# Designing a minibinder against a DUF4286 family protein

How do you grip a helix whose exposed face mixes small nonpolar side chains with charged ones? That is the problem at this site on a DUF4286 family protein from Phycisphaerales. Alanines offer little surface to bury, while the charges around them are costly to pull away from water unless they find a partner. All structures and binding outcomes here are computed, not measured.

Target sequence: MSAQGPISLTVSPVAYTVIAETANSDSARAFSDWLLNGHIADVIRAGALSGSLVRIDTGDSQIYRFEVRYMFASDAAFRAYEAGPAASLRAEGIALFGPDSEHHVHFERTLGTVLNDSVRG

Starting binder, 67 residues: NLSPEEEEEIEVSTIQAFIKFLKNGGKDLKKFLSKLSPSQREFFKKHPKLYEKLAKRGLPSFLLKYN

This is the structural model for those sequences.
């Protein structure tokens, strides 16, 4: 028998990650300001547990790369977000920072399952 | 019967049109709405909080030229 009884069913959190990149410092500032001045909060209100903004060190000072990571309680929570509020929030980002915008930023998105979440005690 | 891609194009184009409206001073909302397609107008009216957000949060940080 397992240490936790016969069967323990748990739900794993998921990480929805956006990697964003631009070579233009004004666009990088506009993008990070937009995230910090409401967009991350909107995604949390729409179902995320948390959101973080990290500047990634690329080794090239002329490249601005960011990681935005949203944690969701489960795959079901992420699917509810994706089925409802995500579309308008994504459309906002594309309109502001997409290819035809004043501040074009390149985006890649990933979804992953948290396999372990160890914290300093 | 719009595809998900066509719906996204309507959403993005409507938001872009509104941003241009704000950059031009944001005057005469009724005239702005009359220039939208029916699908664009429906999207705009269904999402009033998004457009309030763009008017309040996006404009100072997004539309300002630096000093």
């Amino acid at each position: 028998m397992s240490a936790q009884g016969p069967i323990s069913l748990t739900v794993s959190p998921v990480a929805y990650t956006v990697i964003a990149e631009t070579a233009n410092s004004d666009s990088a500032r506009a993008f990070s300001d937009w995230l910090l001045n409401g967009h991350i909060a909107d995604v949390i209100r729409a179902g995320a547990l948390s959101g973080s903004l990290v500047r990634i060190d690329t080794g090239d000072s002329q490249i601005y790369r960011f990681e935005v990571r949203y944690m969701f309680a489960s795959d079901a929570a992420f699917r509810a977000y994706e089925a409802g509020p995500a579309a308008s929030l994504r459309a906002e980002g594309i309109a502001l920072f997409g290819p035809d915008s004043e501040h074009h930023v390149h985006f890649e998105r990933t979804l992953g399952t948290v396999l372990n979440d160890s914290v300093r005690g | 019967n719009l595809s998900p891609e066509e719906e996204e194009e309507i959403e993005v184009s409507t938001i872009q049109a509104f941003i241009k409206f704000l950059k031009n001073g944001g005057k005469d909302l009724k005239k702005f709405l009359s220039k939208l397609s029916p699908s664009q107008r429906e999207f705009f009216k269904k999402h009033p909080k998004l457009y309030e957000k763009l008017a309040k949060r996006g404009l100072p940080s997004f539309l300002l030229k630096y000093n």

The binder's first helix lays V12, I15, Q16 and I19 along a patch formed by target A91, E92, I94, A95 and L96. Around it are salt bridges from binder E8 to target R90, binder K23 to target E102, binder K53 to target D42 and E92, and binder R57 to target D42. Each mutant is made from, and compared with, the running best, initially this design.

## K53->E

The predicted effect of K53->E is negative. The lysine, in binder helix 4, pairs with target D42 and E92, whereas the mutant has no reliable placement on the target. Putting a carboxylate between those acids probably turns attraction into repulsion.

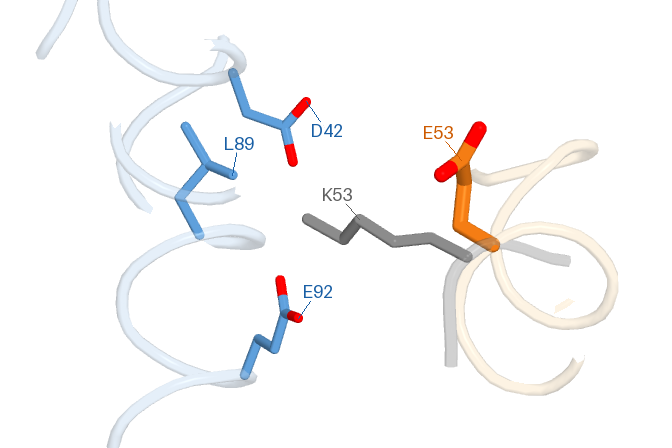
K53->E overlaid on the earlier pose, with the old side chain in gray, the new one in orange, and target D42, L89 and E92 in blue. Dashes in these pictures mark polar contacts in a single prediction; the text goes by what most predictions agree on, which may be fewer bonds.

## E8->I, K23->I and R57->Y

Together, E8->I, K23->I and R57->Y are expected to hurt. The original residues pair with target R90, E102 and D42, respectively, and none of the replacements carries a charge. Lost salt bridges are a plausible cause, but the new geometry is uncertain and no replacement can be singled out.

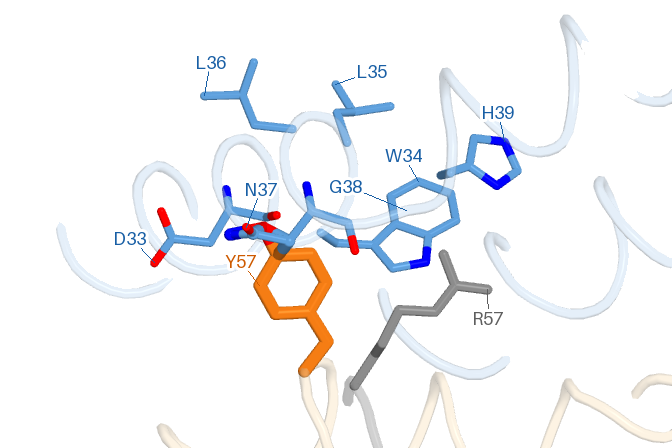
R57->Y with the target stretch from D33 to H39.

## R57->H

The R57->H mutant is expected to be a weaker binder. Its contacts cannot be assigned, but histidine is shorter than arginine and mostly neutral, so it is probably a poor partner for target D42.

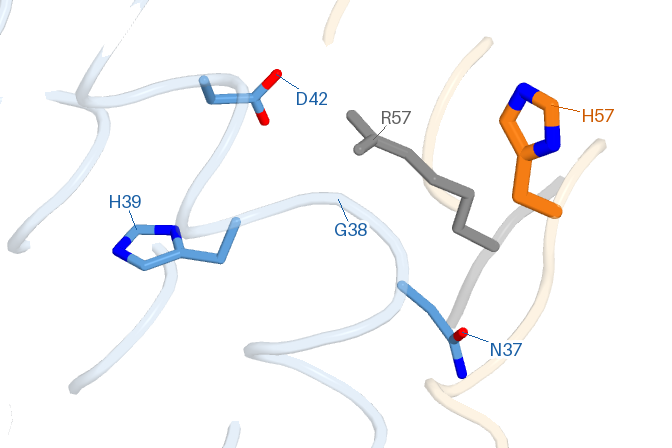
R57->H overlaid on the earlier pose, with target N37, G38, H39 and D42.

## E11->V

E11->V is predicted to be deleterious. The glutamate only grazes target A87, S88 and A91, and the mutant settles into no clear binding mode. Valine is short and β-branched, so it may weaken the binder's helix without reaching the target.

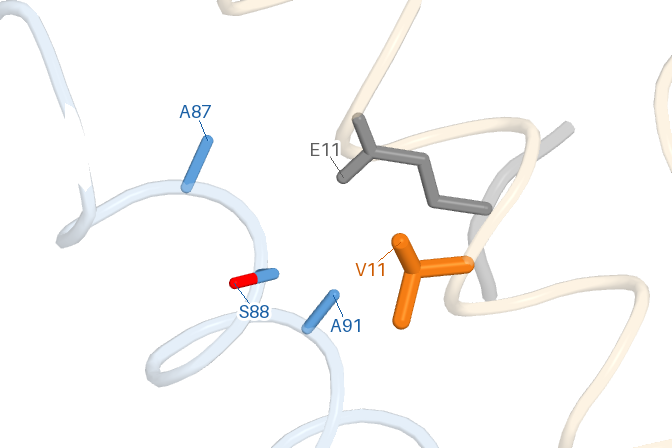
E11->V beside target A87, S88 and A91.

## E8->L, Q16->F and I19->L

Combining E8->L, Q16->F and I19->L is predicted to destabilize the complex. In the running best, binder E8 meets target R90 and I94, Q16 rests on target A95, and I19 touches target L96. The mutant gives up a charge and reshapes the packing, but its placement is too doubtful to show which matters.

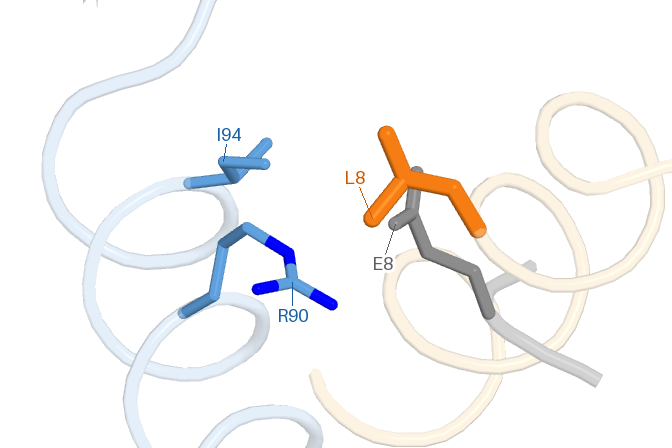
E8->L beside target R90 and I94.

## E11->K, Q16->F and K23->L

For E11->K, Q16->F and K23->L, the predicted effect is negative. Leucine cannot keep the lysine's salt bridge to target E102, phenylalanine adds bulk near target A95, and binder position 11 reverses its charge. With no trustworthy bound structure, these remain candidate explanations.

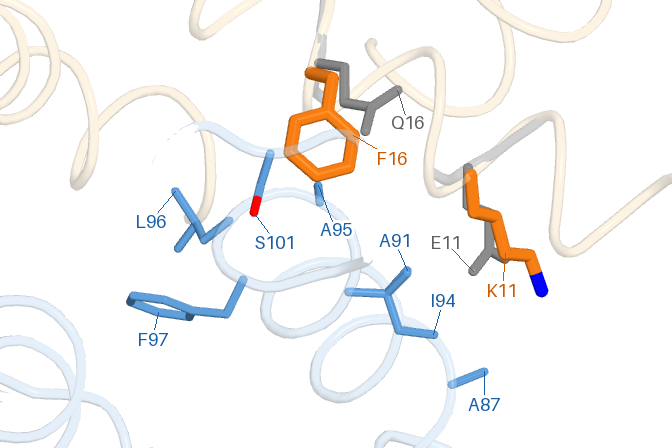
Q16->F and E11->K overlaid on the earlier pose, with target residues including A87, A91 and A95.

## F62->L

F62->L is expected to hurt. The phenylalanine reaches from a binder loop to lie against target H103. Leucine may cover that ring less well than a flat aromatic side chain, although where it would sit is unresolved.

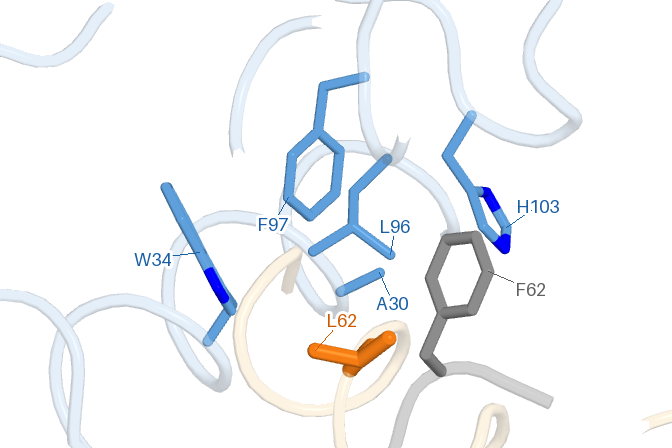
F62->L overlaid on the earlier pose, with target A30, W34, L96, F97 and H103.

## Q16->K, L54->E and R57->F

With Q16->K, L54->E and R57->F, the design is expected to be a weaker binder. Originally, binder Q16 touches target A95, L54 just reaches target E92, and R57 pairs with target D42. The new contacts are unclear, but helix 4 gains an acid and loses a base opposite an acidic surface, which is probably unfavorable.

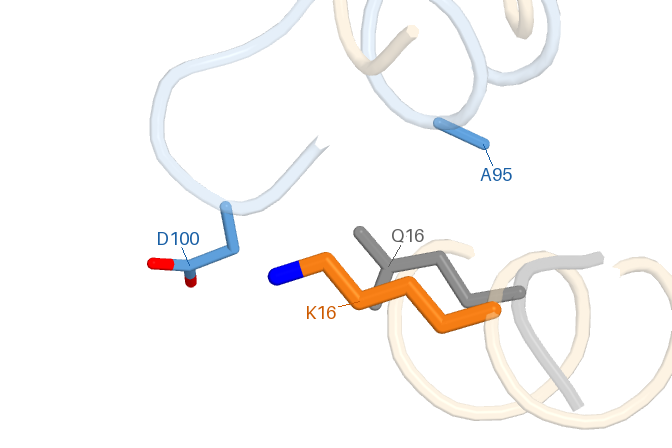
Q16->K overlaid on the earlier pose, with target A95 and D100.

## Q16->D, R57->Y and S61->A

The set Q16->D, R57->Y and S61->A is predicted to be deleterious. Binder S61 has no persistent target contact to lose. Aspartate is a poor helix former to place over target A95, and tyrosine cannot form a salt bridge with target D42. Either could contribute, though no dependable bound arrangement emerges.

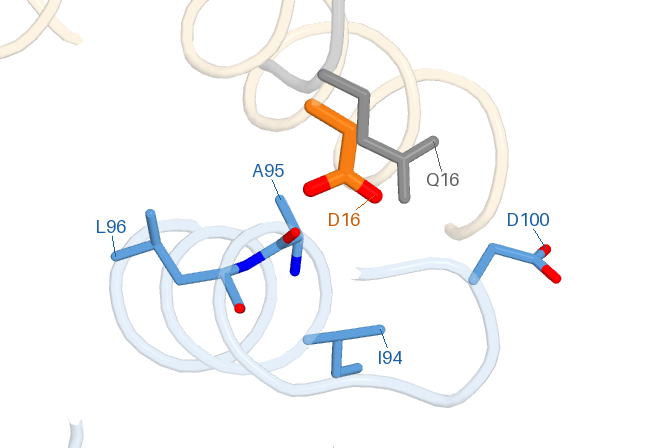
Q16->D overlaid on the earlier pose, with target I94, A95, L96 and D100.

## E8->K

E8->K is predicted to destabilize the complex. The glutamate pairs with target R90 and leans on target I94. The mutant cannot be placed reliably, but lysine would presumably repel that arginine.

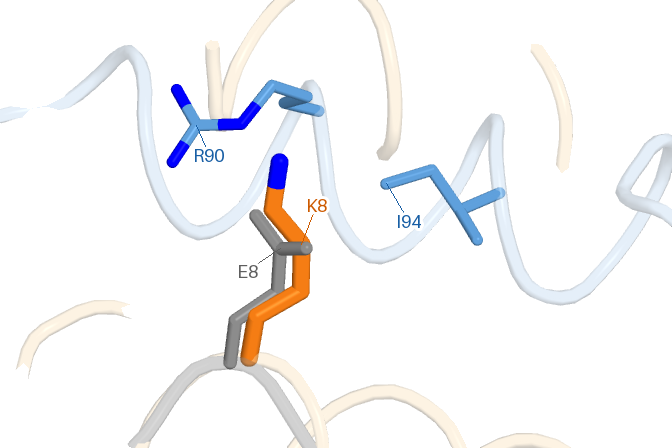
E8->K overlaid on the earlier pose, with target R90 and I94.

## E11->M

The predicted effect of E11->M is strongly positive, and this mutant becomes the running best. Where glutamate only skims the surface, methionine settles against target A87 and A91. Since valine is predicted to hurt here, removing the charge is not enough. Methionine's length, flexibility and comfort in a helix probably let it cover the alanine methyl groups.

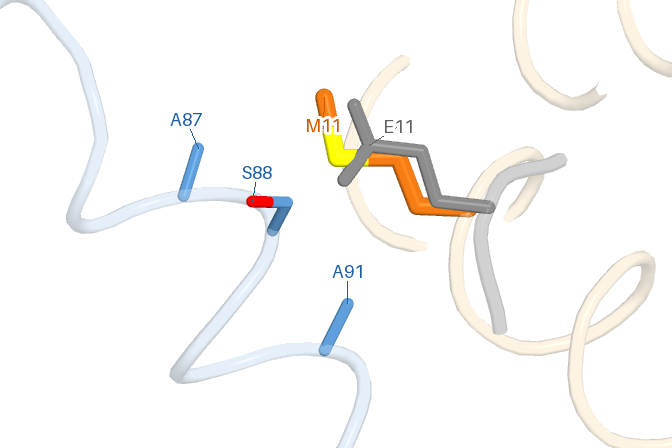
E11->M beside target A87, S88 and A91.

## I15->L, L50->Y and R57->I

Adding I15->L, L50->Y and R57->I is expected to hurt. Binder L15 keeps target A91 and E92 but loses A95, while Y50 retains the leucine's contact with target E92 and adds a hydrogen bond to it. Binder R57 hydrogen-bonds to the target N37 backbone in the running best, whereas I57 finds no lasting partner.

The binder also shifts: M11 gains target S88, I19 gains target A95, and F62 leaves target H103. The gains apparently fail to offset the losses.

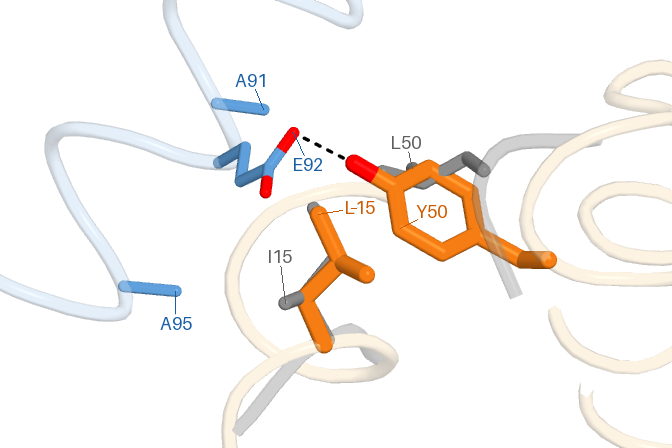
I15->L and L50->Y beside target A91, E92 and A95.

## I15->V

I15->V is predicted to be strongly deleterious. Isoleucine spans target A91, E92 and A95, but valine reaches only A95. Binder M11 also loses target A91, and binder F62 loses target H103. Valine is just one carbon smaller, which suggests that a close fit here helps seat other parts of the interface.

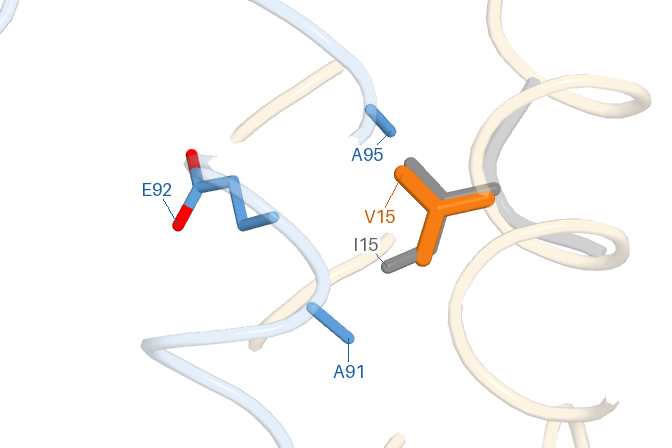
I15->V beside target A91, E92 and A95.

## V12->D, Q16->W and R57->N

The mutant carrying V12->D, Q16->W and R57->N is expected to be a much weaker binder. Binder V12 nestles among target A91, I94 and A95, where a carboxylate would probably be costly to bury. Tryptophan could also crowd target A95, and asparagine may fall short of the target N37 backbone. The modelled complex is too uncertain to separate these.

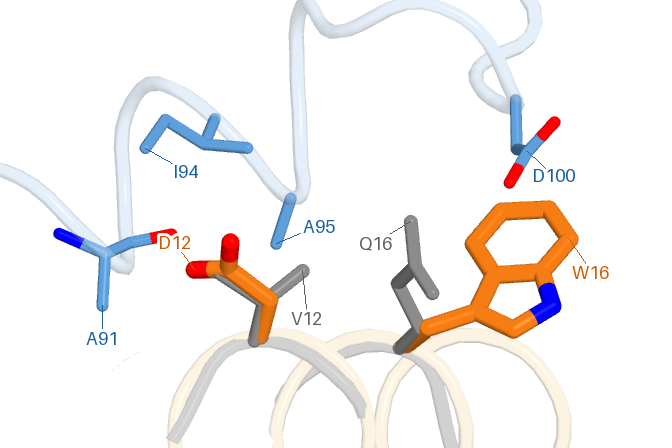
V12->D and Q16->W overlaid on the earlier pose, with target A91, I94, A95 and D100.

## E8->N, L54->I and R57->G

E8->N, L54->I and R57->G are together predicted to destabilize the complex greatly. They remove the charge that pairs with target R90, alter a marginal contact with target E92, and delete the side chain that reaches target N37. Losing polar anchors on separate binder helices may explain why no clear binding mode remains.

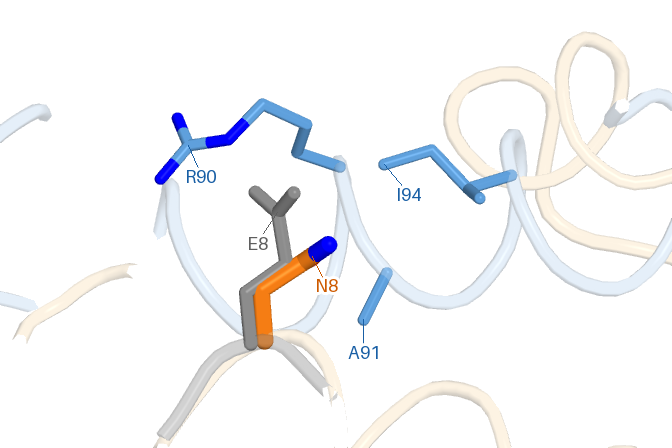
E8->N overlaid on the earlier pose, with target R90, A91 and I94.

## Y51->F

Y51->F is predicted to be beneficial, and it joins M11 in the running best. Neither aromatic residue at this helix 4 position makes sustained contact with the target, so direct contacts do not explain the result. Binder M11 does gain contact with target S88, which may reflect a small adjustment within the binder once the hydroxyl is gone.

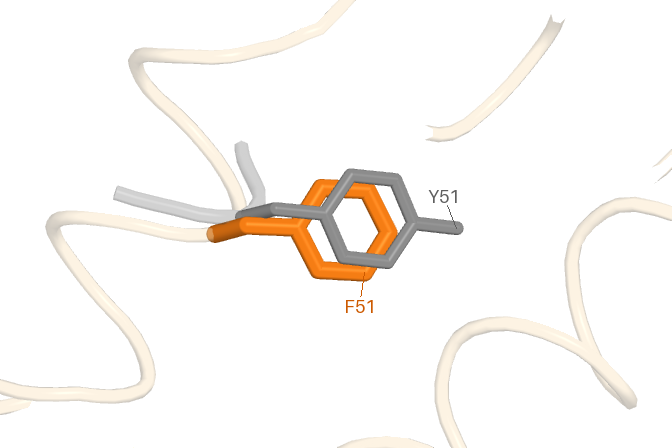
Y51->F, with no target residue close enough to be drawn.

## E9->K, Q16->R and F62->Y

The combination of E9->K, Q16->R and F62->Y is expected to help, and all are carried into the running best. The binder shifts on the target. Its R16 keeps the glutamine's contact with target A95 and adds hydrogen bonds to the backbone of target I94, A95 and P99. Arginine suits such a spot, since the end of a helix exposes carbonyl oxygens to a long hydrogen-bond donor.

Binder Y62 lies against target R29, where F62 met target H103, and neither E9 nor K9 of the binder steadily engages the target. The arginine is an attractive explanation, but no mutant isolates it.

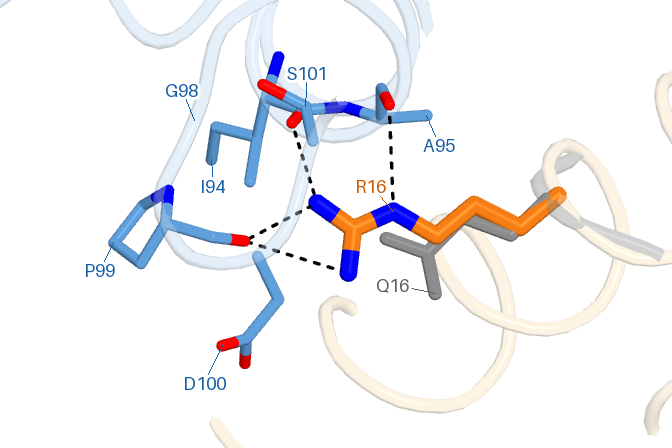
Q16->R beside target I94, A95, G98, P99, D100 and S101.

## V12->L

V12->L has a strongly negative predicted effect. Valine fits against target A91, I94 and A95, while the leucine mutant has no convincing bound position. Both are nonpolar, so shape is the likely issue: a longer side chain may prop the helices apart.

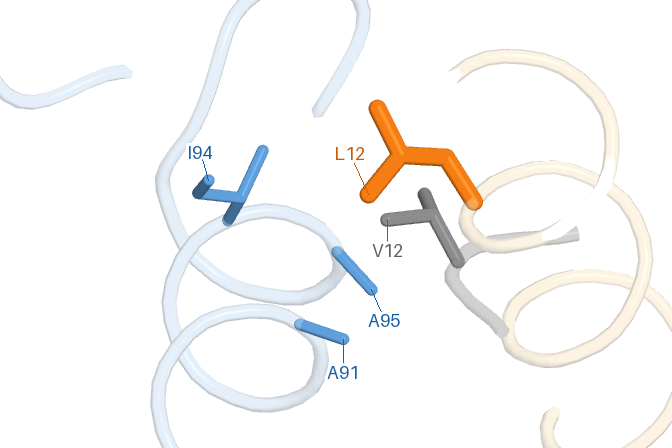
V12->L beside target A91, I94 and A95.

## R16->V, R57->L and L63->N

Introducing R16->V, R57->L and L63->N is expected to hurt badly. Valine cannot reproduce the hydrogen bonds from binder R16 to the target backbone. Binder R57 by now hydrogen-bonds to the target N37 backbone, touches target G38 and pairs with target D42, and leucine lacks its polar group. Binder L63 only brushes target E102 and H103. The lost arginines are plausible causes, though the mutant's own contacts are undetermined.

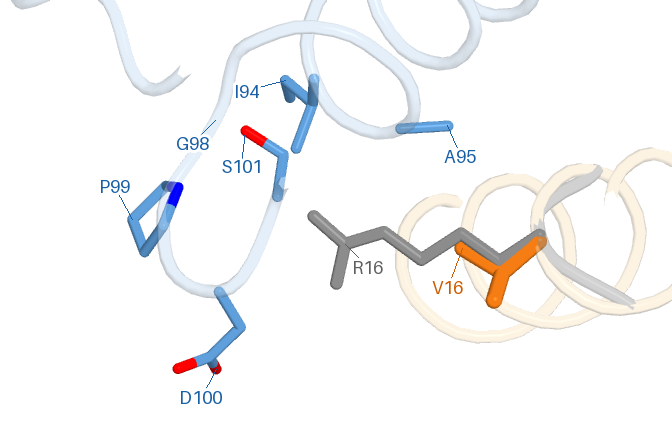
R16->V overlaid on the earlier pose, with target I94, A95, G98, P99, D100 and S101.

## The resulting design

The overall best carries E9->K, E11->M, Q16->R, Y51->F and F62->Y. It is expected to be a much stronger binder than the starting design, and its interface is modelled with confidence.

Final sequence: NLSPEEEEKIMVSTIRAFIKFLKNGGKDLKKFLSKLSPSQREFFKKHPKLFEKLAKRGLPSYLLKYN

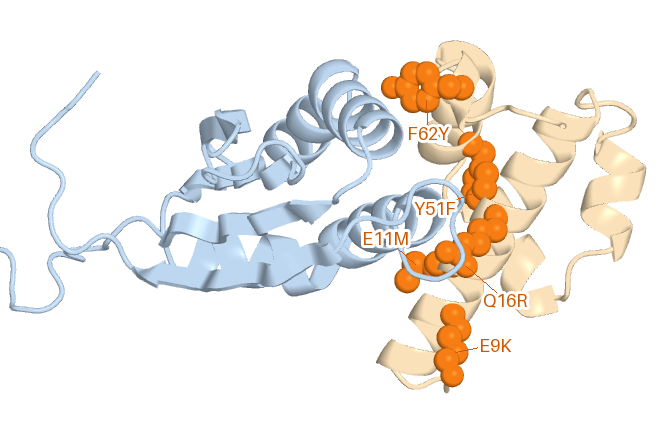
The whole final complex, with the target in pale blue, the binder in pale orange, and side chains that differ from the start as orange spheres.

## What this target wants from a binder

The predictions favor a closely fitted nonpolar face against the target helix from A87 to L96. On the binder, that means a long, flexible methionine at 11, a compact valine at 12 and an isoleucine at 15. Hydrophobicity alone is insufficient: valine in place of E11 or I15, or leucine in place of V12, is predicted to hurt. Binder I19, F43 and L50 extend the packing to target L96, S88 and E92, respectively, though none is tested alone.

Around that face, the predictions favor complementary charges: an acid at binder position 8 for target R90, lysine at 53 for target D42 and E92, and arginine at 57 for target D42 and the N37 backbone. Binder K23 opposite target E102, and binder R16 at the end of the target helix, also belong to the favored design, but their support comes only from combined replacements. An aromatic ring appears preferable to leucine at binder position 62, and phenylalanine is favored over tyrosine at 51, probably indirectly.

The things to avoid, by these predictions, are reversing the paired charges, trading the anchoring arginines for neutral side chains, and shrinking or enlarging the central nonpolar residues, where a single carbon can carry a large predicted cost.